# Side-chain swaps in a nanobody against an archaeal PUA-like domain protein

The target was an rRNA small subunit methyltransferase F RNA-binding PUA-like domain-containing protein from Thermococci: MDVRELLIEQYGYAPDDLVLEVRGKRIYAYKPCELKEEGHEGIYIGAIEKDGIRLTIEGAFIIGPKAEKNVIELDDEKARAWMSGKDVEVGVKGNAWVILKWRNFWLGGGKLVDGVVKNYVPKERRLVL

The starting binder was a 125-residue nanobody: EVQLVESGGGLVQPGGSLRLSCAASGVTFGPILAGWFRQAPGKGREFVATHGYVGGSSRTNYADSVKGRFTISRDNAGNSVYLQMNSLRAEDTAVYYCLFLVRDGSDPDEQYFYWGQGTQVTVSS

Computed backbone of the complex, before any changes:
């Protein structure tokens, strides 16, 4: 099972310019030409879950610009709600890990369940607006 | 415990300039996404500018109403973000809030958005 093939299947793109390494369920990315004697661990870009790949903010920033599917665009109201830790209703049916996009920024990954993208921020850490 | 402190607001005449600062403390890494929002009296909080990384490169975005007048920038060495506001207009009057995405602890799956407390900008003759 190749993590590049999983990313392409789920999001339509895997980064060609990065080395991808899986440690447990977590996916790390490296820039091979920039690695020096610094002891870098790579960039944590996502995790392999039972129902697909969940992307981190870094993963969504790297993959989102060239992703061909499973990208949900949020308007200002929904993006504010998402960044405040709330689930957001969207007009897309389905059940998948997705990338959230807002005004040329990628806000990370979320779980789409029956027209709602579930937020992963614990309730005790959500901001009050 | 992440804390964000905005500064640099104040009273300015139309056509004037202000530079807002937002300093973060309690962060382990610099913000991946940082930005500014504003809230005028009786209105909802509205997007102004954001700075983030795309494919390892920085990218900025601006609301149409501020393009060409406002510039977001970031301190490479610290956890500060700035908003240079030029050619200010009465309609720019608002409380300005900064936004950071930060890692809050040693768990790489724990990433949260944080808002500052706000700084007042008043554009009036």
């Amino acid at each position: 099972m190749d993590v590049r093939e999983l990313l392409i299947e789920q999001y339509g793109y895997a980064p060609d310019d990065l080395v991808l390494e899986v440690r447990g369920k977590r996916i790390y990315a490296y820039k091979p030409c920039e690695l020096k004697e610094e002891g870098h661990e790579g960039i944590y870009i996502g995790a392999i879950e039972k129902d697909g790949i969940r992307l981190t903010i870094e993963g969504a920033f790297i993959i989102g610009p060239k992703a061909e599917k499973n990208v949900i665009e949020l308007d200002d109201e929904k993006a504010r709600a998402w960044m405040s830790g709330k689930d957001v209703e969207v007009g897309v049916k389905g059940n998948a890990w997705v990338i959230l996009k807002w005004r040329n920024f990628w806000l990370g990954g979320g779980k789409l369940v029956d027209g709602v993208v579930k937020n992963y921020v614990p309730k005790e850490r959500r901001l009050v607006l | 415990e992440v804390q964000l402190v905005e500064s640099g607001g104040g009273l300015v005449q139309p056509g004037g300039s202000l530079r807002l600062s937002c300093a973060a403390s309690g962060v382990t890494f610099g913000p991946i996404l940082a930005g500014w929002f504003r809230q005028a009296p009786g209105k909802g909080r509205e997007f102004v500018a954001t700075h983030g990384y795309v494919g390892g490169s920085s990218r900025t975005n601006y609301a149409d109403s501020v393009k060409g007048r406002f510039t977001i920038s970031r301190d490479n060495a610290g956890n500060s973000v700035y908003l240079q506001m030029n050619s200010l207009r009465a309609e720019d009057t608002a409380v300005y809030y900064c936004l950071f995405l930060v890692r809050d602890g040693s768990d790489p799956d724990e990433q949260y958005f944080y808002w500052g407390q706000g700084t007042q900008v008043t554009v009036s003759s």

The site combined a hydrophobic surface (target Ile57, Phe61, Met83, Trp102 and Phe105) with charged side chains (target Arg26, Arg54, Glu58 and Arg125). The nanobody engaged it through all three CDRs and part of its framework.

All structures were computer models, and the effects on binding were predicted from them, not measured. Numbering is sequential along each chain and follows no antibody scheme. Each candidate was built on the best design so far, its parent.

## Y53H and R103N

The candidate carrying Y53H and R103N was predicted to bind far more weakly than its parent. Binder Tyr53 in CDR2 had only grazed target Phe61, whereas binder Arg103 in CDR3 had formed a salt bridge with target Glu58. No reliable binding arrangement emerged. A short, neutral asparagine cannot keep that bridge, a plausible cause, although the swaps were not separated.

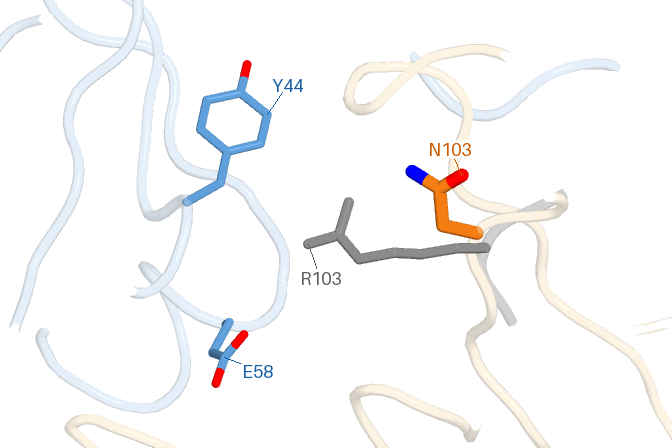
R103N near target Tyr44 and Glu58, with the old side chain gray, the new one orange and target residues blue. Here and below, any dashes link polar atoms that lie close in one sampled model; the text follows the consensus of the predictions, so the two can differ.

## Q111K

With Q111K, the modelled interaction suffered badly. In CDR3, Gln111 had rested against target Ile57 and hydrogen-bonded to its backbone and to target Glu58. The candidate could not be placed with confidence. Lysine might seem attractive beside a glutamate, but the position probably depended on the amide's size and hydrogen-bonding geometry.

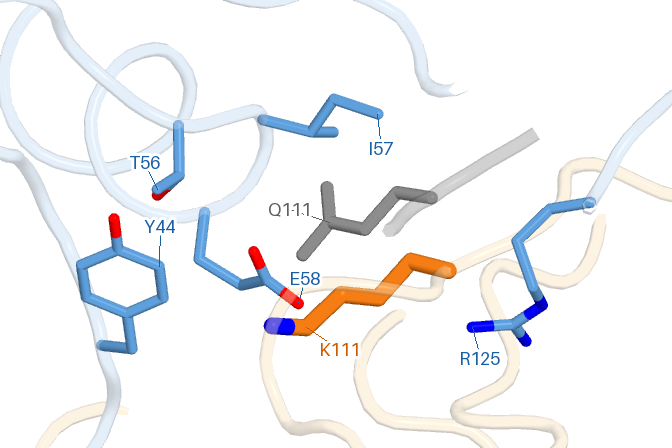
Q111K among target Tyr44, Ile57, Glu58 and Arg125.

## G55N and D104E

In silico, G55N with D104E lowered affinity sharply. Gly55 in CDR2 had made no lasting contact, while Asp104 in CDR3 had formed a salt bridge with target Arg125. Glutamate keeps the charge but carries it farther out, which may have spoiled the pairing. Without a dependable model of the complex, neither swap could be singled out.

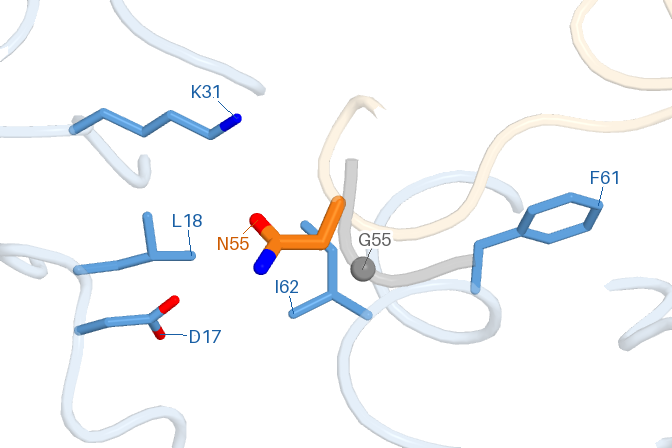
G55N laid onto the parent's pose, near target Leu18, Phe61 and Ile62.

## I32F and G52A

Predicted affinity following I32F and G52A turned out essentially unchanged. Ile32 in CDR1 had touched target Ile57, Glu58 and Phe61, and phenylalanine kept only Glu58. In CDR2, Ala52 lost glycine's faint contact with target Phe61 and Phe105. Elsewhere, binder Glu110 reached target Pro122 and binder Phe113 left target Leu107. The packing around binder position 32 appeared forgiving, but the swaps were not kept.

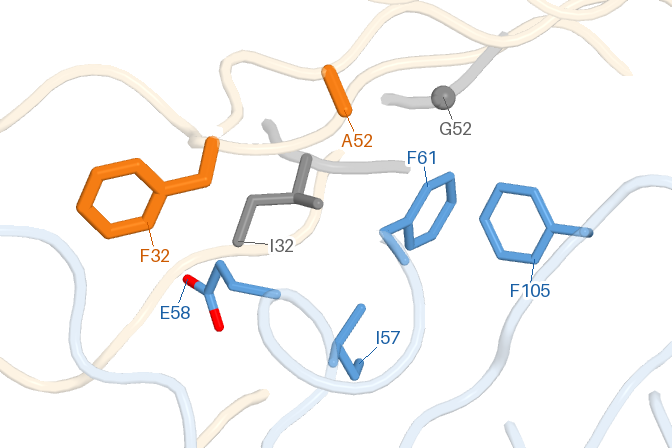
I32F and G52A with target Ile57, Glu58, Phe61 and Phe105.

## D109T

The D109T candidate's computed affinity appeared far lower than the parent's. Asp109 in CDR3 had formed salt bridges with target Arg26 and Arg54, and had both hydrogen-bonded to and leaned on target Tyr44. No convincing complex was found with threonine, which presumably removed the charge without offering enough surface in return.

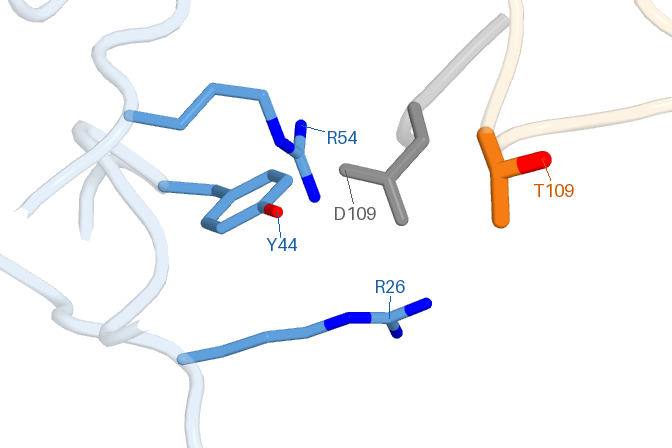
D109T laid onto the parent's pose, beside target Arg26, Tyr44 and Arg54.

## I32Y, Q111Y and F113V

For the candidate combining I32Y, Q111Y and F113V, predicted binding was much weaker than the parent's. Bulky rings replaced binder Ile32 and Gln111, both neighbours of target Ile57 and Glu58, while valine replaced the ring that had covered target Met83 and Leu107. The binder's placement became uncertain. Given Q111K, losing the glutamine was a reasonable suspect, though not an isolated one.

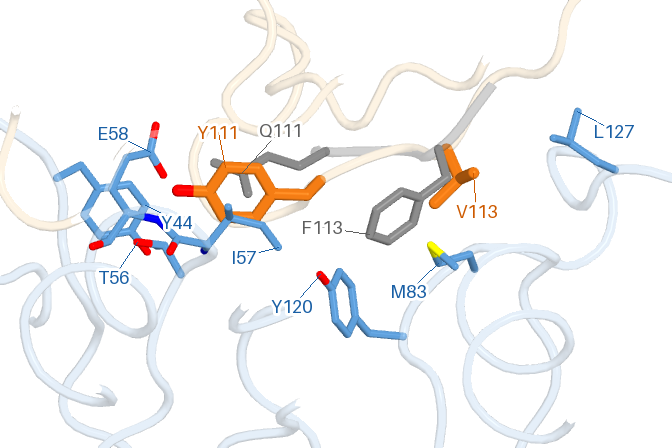
Q111Y and F113V laid onto the parent's pose, near target Ile57, Glu58, Met83 and Tyr120.

## L99Q and D109N

The computed interaction suffered heavily from L99Q with D109N. The first swap put a polar amide where Leu99 in CDR3 had met target Met83. The second neutralized the aspartate paired with target Arg26 and Arg54. Either could have done the damage, and the model was too uncertain to say which.

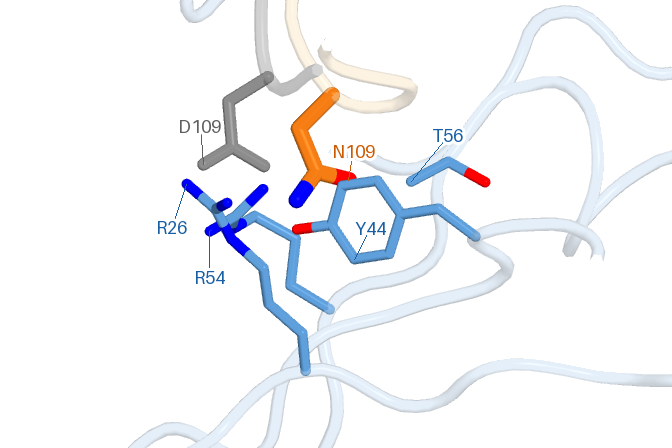
D109N laid onto the parent's pose, with target Arg26, Tyr44 and Arg54.

## G55L

In silico, G55L raised affinity greatly. Where glycine had made no stable contact, leucine reached from CDR2 onto target Ile43 and Ile62. Nearby, binder Val54 gained contact with target Glu58, binder Arg59 met target Trp106, and binder Thr60 made a backbone hydrogen bond to target Asn104. Binder Phe113 lost target Leu107.

Burying an aliphatic side chain against the isoleucines probably drove the gain, something the polar asparagine tried earlier was poorly suited to do. This candidate became the parent.

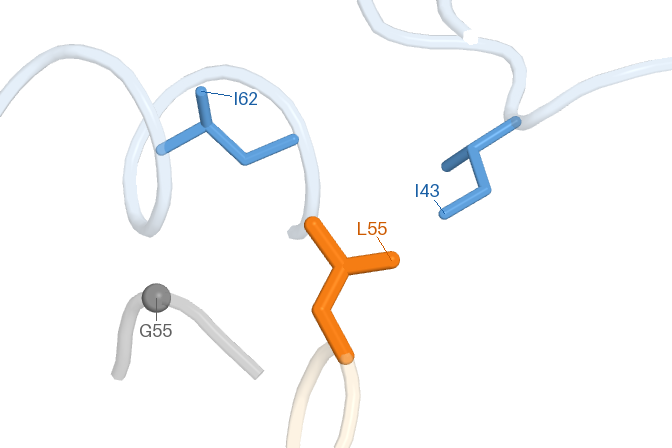
G55L with target Ile43 and Ile62, the old binder laid onto the new pose.

## R103F

Predicted affinity after R103F came out lower. Binder Arg103 gave up its salt bridge to target Glu58, and phenylalanine found no steady partner. Backbone hydrogen bonds from binder Arg45 to target Arg80 and from binder Tyr62 to the target's own Arg103 also disappeared, although binder Leu55 picked up target Leu18. A ring apparently could not substitute for the charge, and the parent stayed.

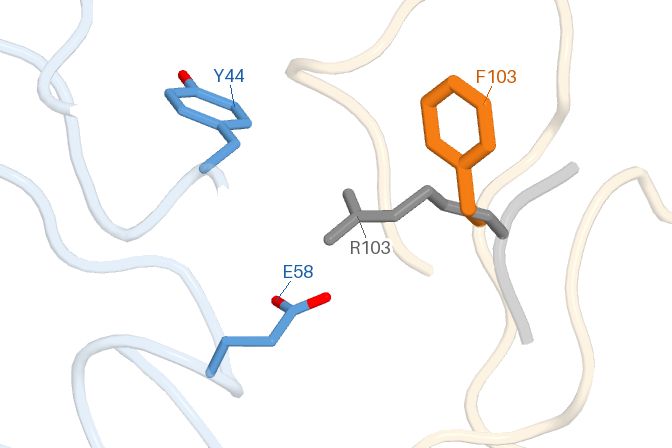
R103F near target Tyr44 and Glu58.

## V54I

The V54I candidate's modelled affinity seemed about the same as the parent's. Val54 in CDR2 had lain against target Glu58 and Phe61, and isoleucine extended that packing to target Ile43 and Ile62. However, binder Thr60 and Asn61 lost hydrogen bonds to target Asn104, with Asn61 turning to the backbone of target Arg103. Gains and losses may have cancelled, and the candidate was set aside.

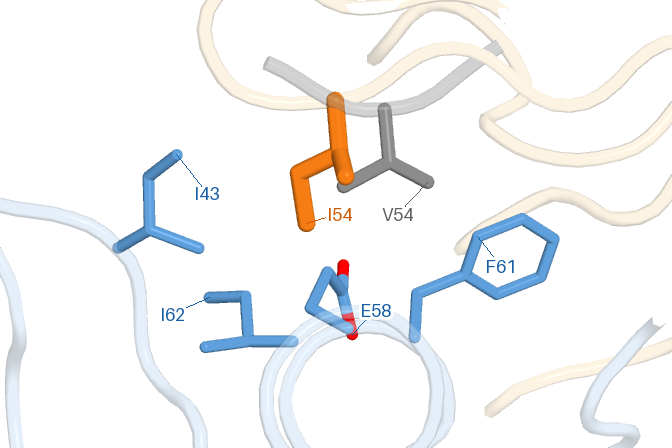
V54I among target Ile43, Glu58, Phe61 and Ile62.

## V54I and D109Y

The candidate pairing V54I with D109Y was predicted to bind more strongly than the parent. Binder Ile54 kept target Glu58 and Phe61 and added Ile57. Binder Tyr109 gave up the aspartate's salt bridges and hydrogen bond and lay against target Arg26 and Tyr44, while binder Glu110 took over the pairing with target Arg54. Binder Asp107 and Pro108 let go of target Arg26.

Since V54I alone had been neutral, tyrosine likely supplied the gain, perhaps in cooperation with it. Unlike threonine or asparagine, it offers a broad face to arginine and aromatic neighbours, though those smaller residues were tried on a parent lacking Leu55. Both swaps were carried forward.

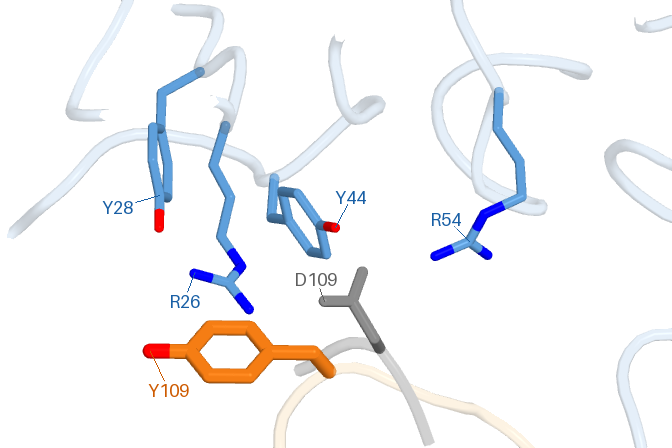
D109Y with target Arg26, Tyr28, Tyr44 and Arg54.

## R59D, L101V and F113V

With R59D, L101V and F113V, the predicted interaction suffered severely. Arg59 in CDR2 had stretched across target Phe61, Asn104 and Phe105, whereas aspartate managed only a hydrogen bond to Asn104. In CDR3, Val101 scarcely reached target Ile57, where leucine had sat, though Val113 still touched target Met83. The binder shifted, and its Asp104 and Gln111 lost their polar links to target Arg125, Glu58 and Tyr120. Shortening these side chains together probably unseated it.

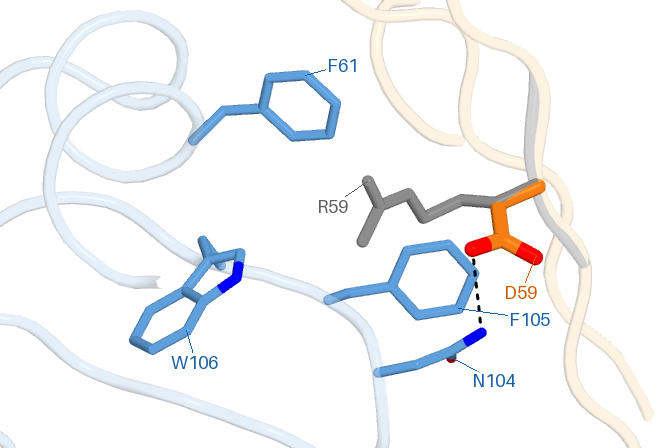
R59D beside target Phe61, Asn104, Phe105 and Trp106.

## F29S, R59Y and G105A

In silico, F29S, R59Y and G105A together raised affinity. Binder Tyr59 retained arginine's packing against target Phe61 and Asn104, but lost Phe105 and the hydrogen bond to the Asn104 backbone. Positions 29 in CDR1 and 105 in CDR3 had no persistent target contact before or after, and binder Ile32, Phe37 and Thr50 each shed some packing. The contacts did not explain the gain, and no single swap could be credited. This candidate became the parent.

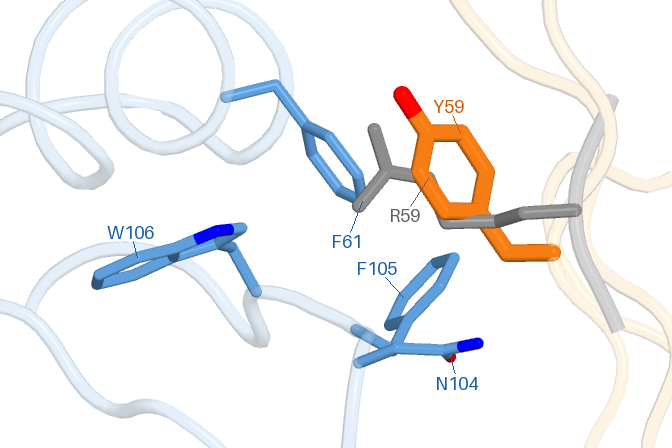
R59Y beside target Phe61, Asn104, Phe105 and Trp106.

## Y114H

Computed affinity following Y114H was about unchanged. Tyr114 in CDR3 had hydrogen-bonded to target Arg125, and histidine made no lasting contact. The bond seemed dispensable, perhaps because binder Asp104 already engaged that arginine. The parent kept its tyrosine.

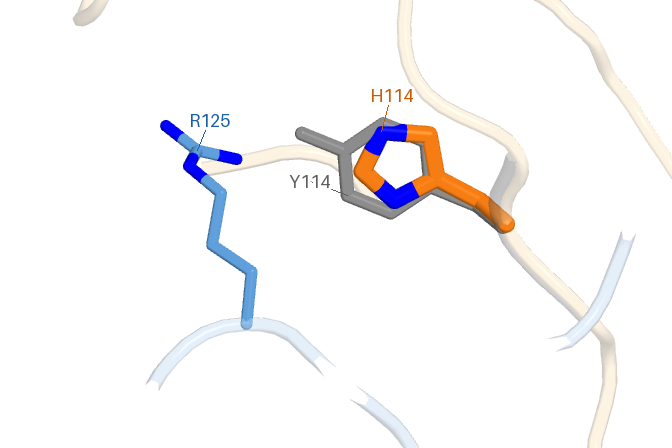
Y114H next to target Arg125.

## Y53K, L55G and Y109D

With Y53K, L55G and Y109D, modelled affinity appeared far below the parent's. Binder Lys53, like the tyrosine it replaced, had no steady partner. Binder Gly55 lost target Ile62 and only brushed Ile43. Binder Asp109 recovered its salt bridge to target Arg26 and hydrogen bond to Tyr44, but the binder moved and its Glu110 lost target Arg54. Undoing earlier gains was the likeliest explanation, though the lysine may have contributed.

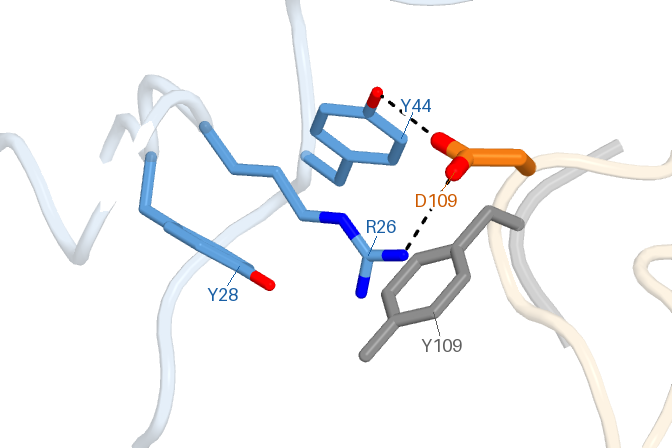
Y109D with target Arg26, Tyr28 and Tyr44.

## Y59L, R103K and F113I

For the candidate with Y59L, R103K and F113I, predicted binding was weaker than the parent's. Locally, little changed: binder Leu59 kept target Phe61 but lost Asn104, binder Lys103 preserved the bridge to target Glu58, and binder Ile113 still met target Met83. Farther off, binder Glu110 lost target Arg54, and binder Gln111 lost its hydrogen bonds to target Glu58 and Tyr120. These indirect losses may have outweighed new packing by binder Phe37 and Leu55. The swaps were dropped.

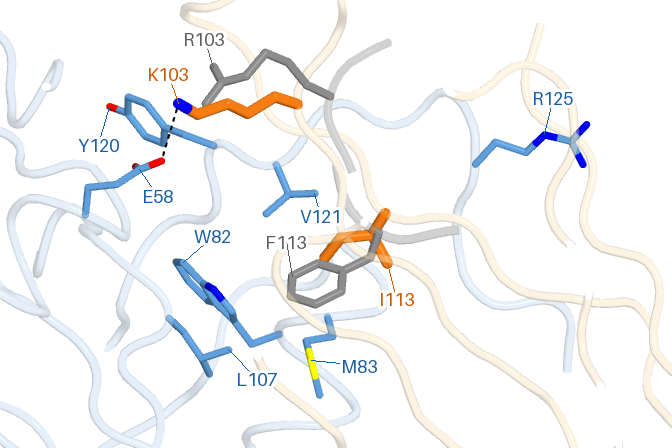
F113I and R103K with target Glu58, Met83, Leu107 and Tyr120.

## The resulting design

The best design carried F29S, V54I, G55L, R59Y, G105A and D109Y. Its complex was modelled confidently, and it was predicted to bind far better than the starting nanobody.

Its sequence was: EVQLVESGGGLVQPGGSLRLSCAASGVTSGPILAGWFRQAPGKGREFVATHGYILGSSYTNYADSVKGRFTISRDNAGNSVYLQMNSLRAEDTAVYYCLFLVRDASDPYEQYFYWGQGTQVTVSS

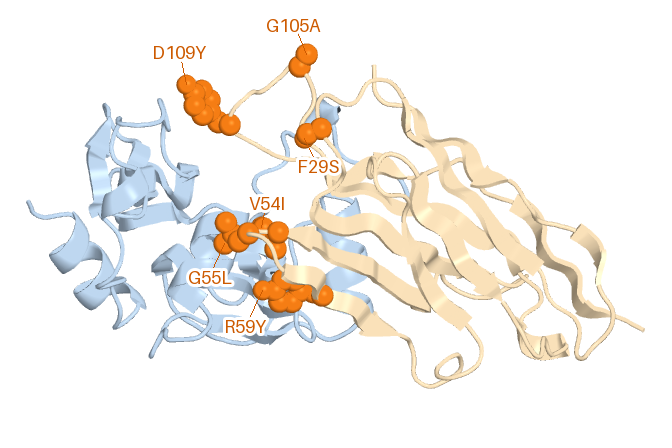
The whole final complex, with the target pale blue, the binder pale orange and side chains that differ from the start as orange spheres.

## What this target wants from a binder

The predictions favored hydrophobic coverage from CDR2, most clearly leucine at binder position 55 against target Ile43 and Ile62. Binder position 54 accepted valine or isoleucine, and the better designs had a large side chain at 59, arginine or tyrosine, over target Phe61 and Asn104.

In CDR3, they favored keeping Arg103 and Gln111 against target Glu58 and, on less direct evidence, Asp104 against target Arg125. Binder position 109 did best as tyrosine on target Arg26 and Tyr44, with binder Glu110 answering target Arg54. Binder Leu99, Leu101 and Phe113 supplied hydrophobic packing around target Met83 and Ile57.

The clearest things to avoid in the binder were lysine at 111, threonine at 109 and phenylalanine at 103. Making the hydrophobic CDR3 residues smaller or polar also accompanied weaker predicted binding, although those swaps were only tried alongside others.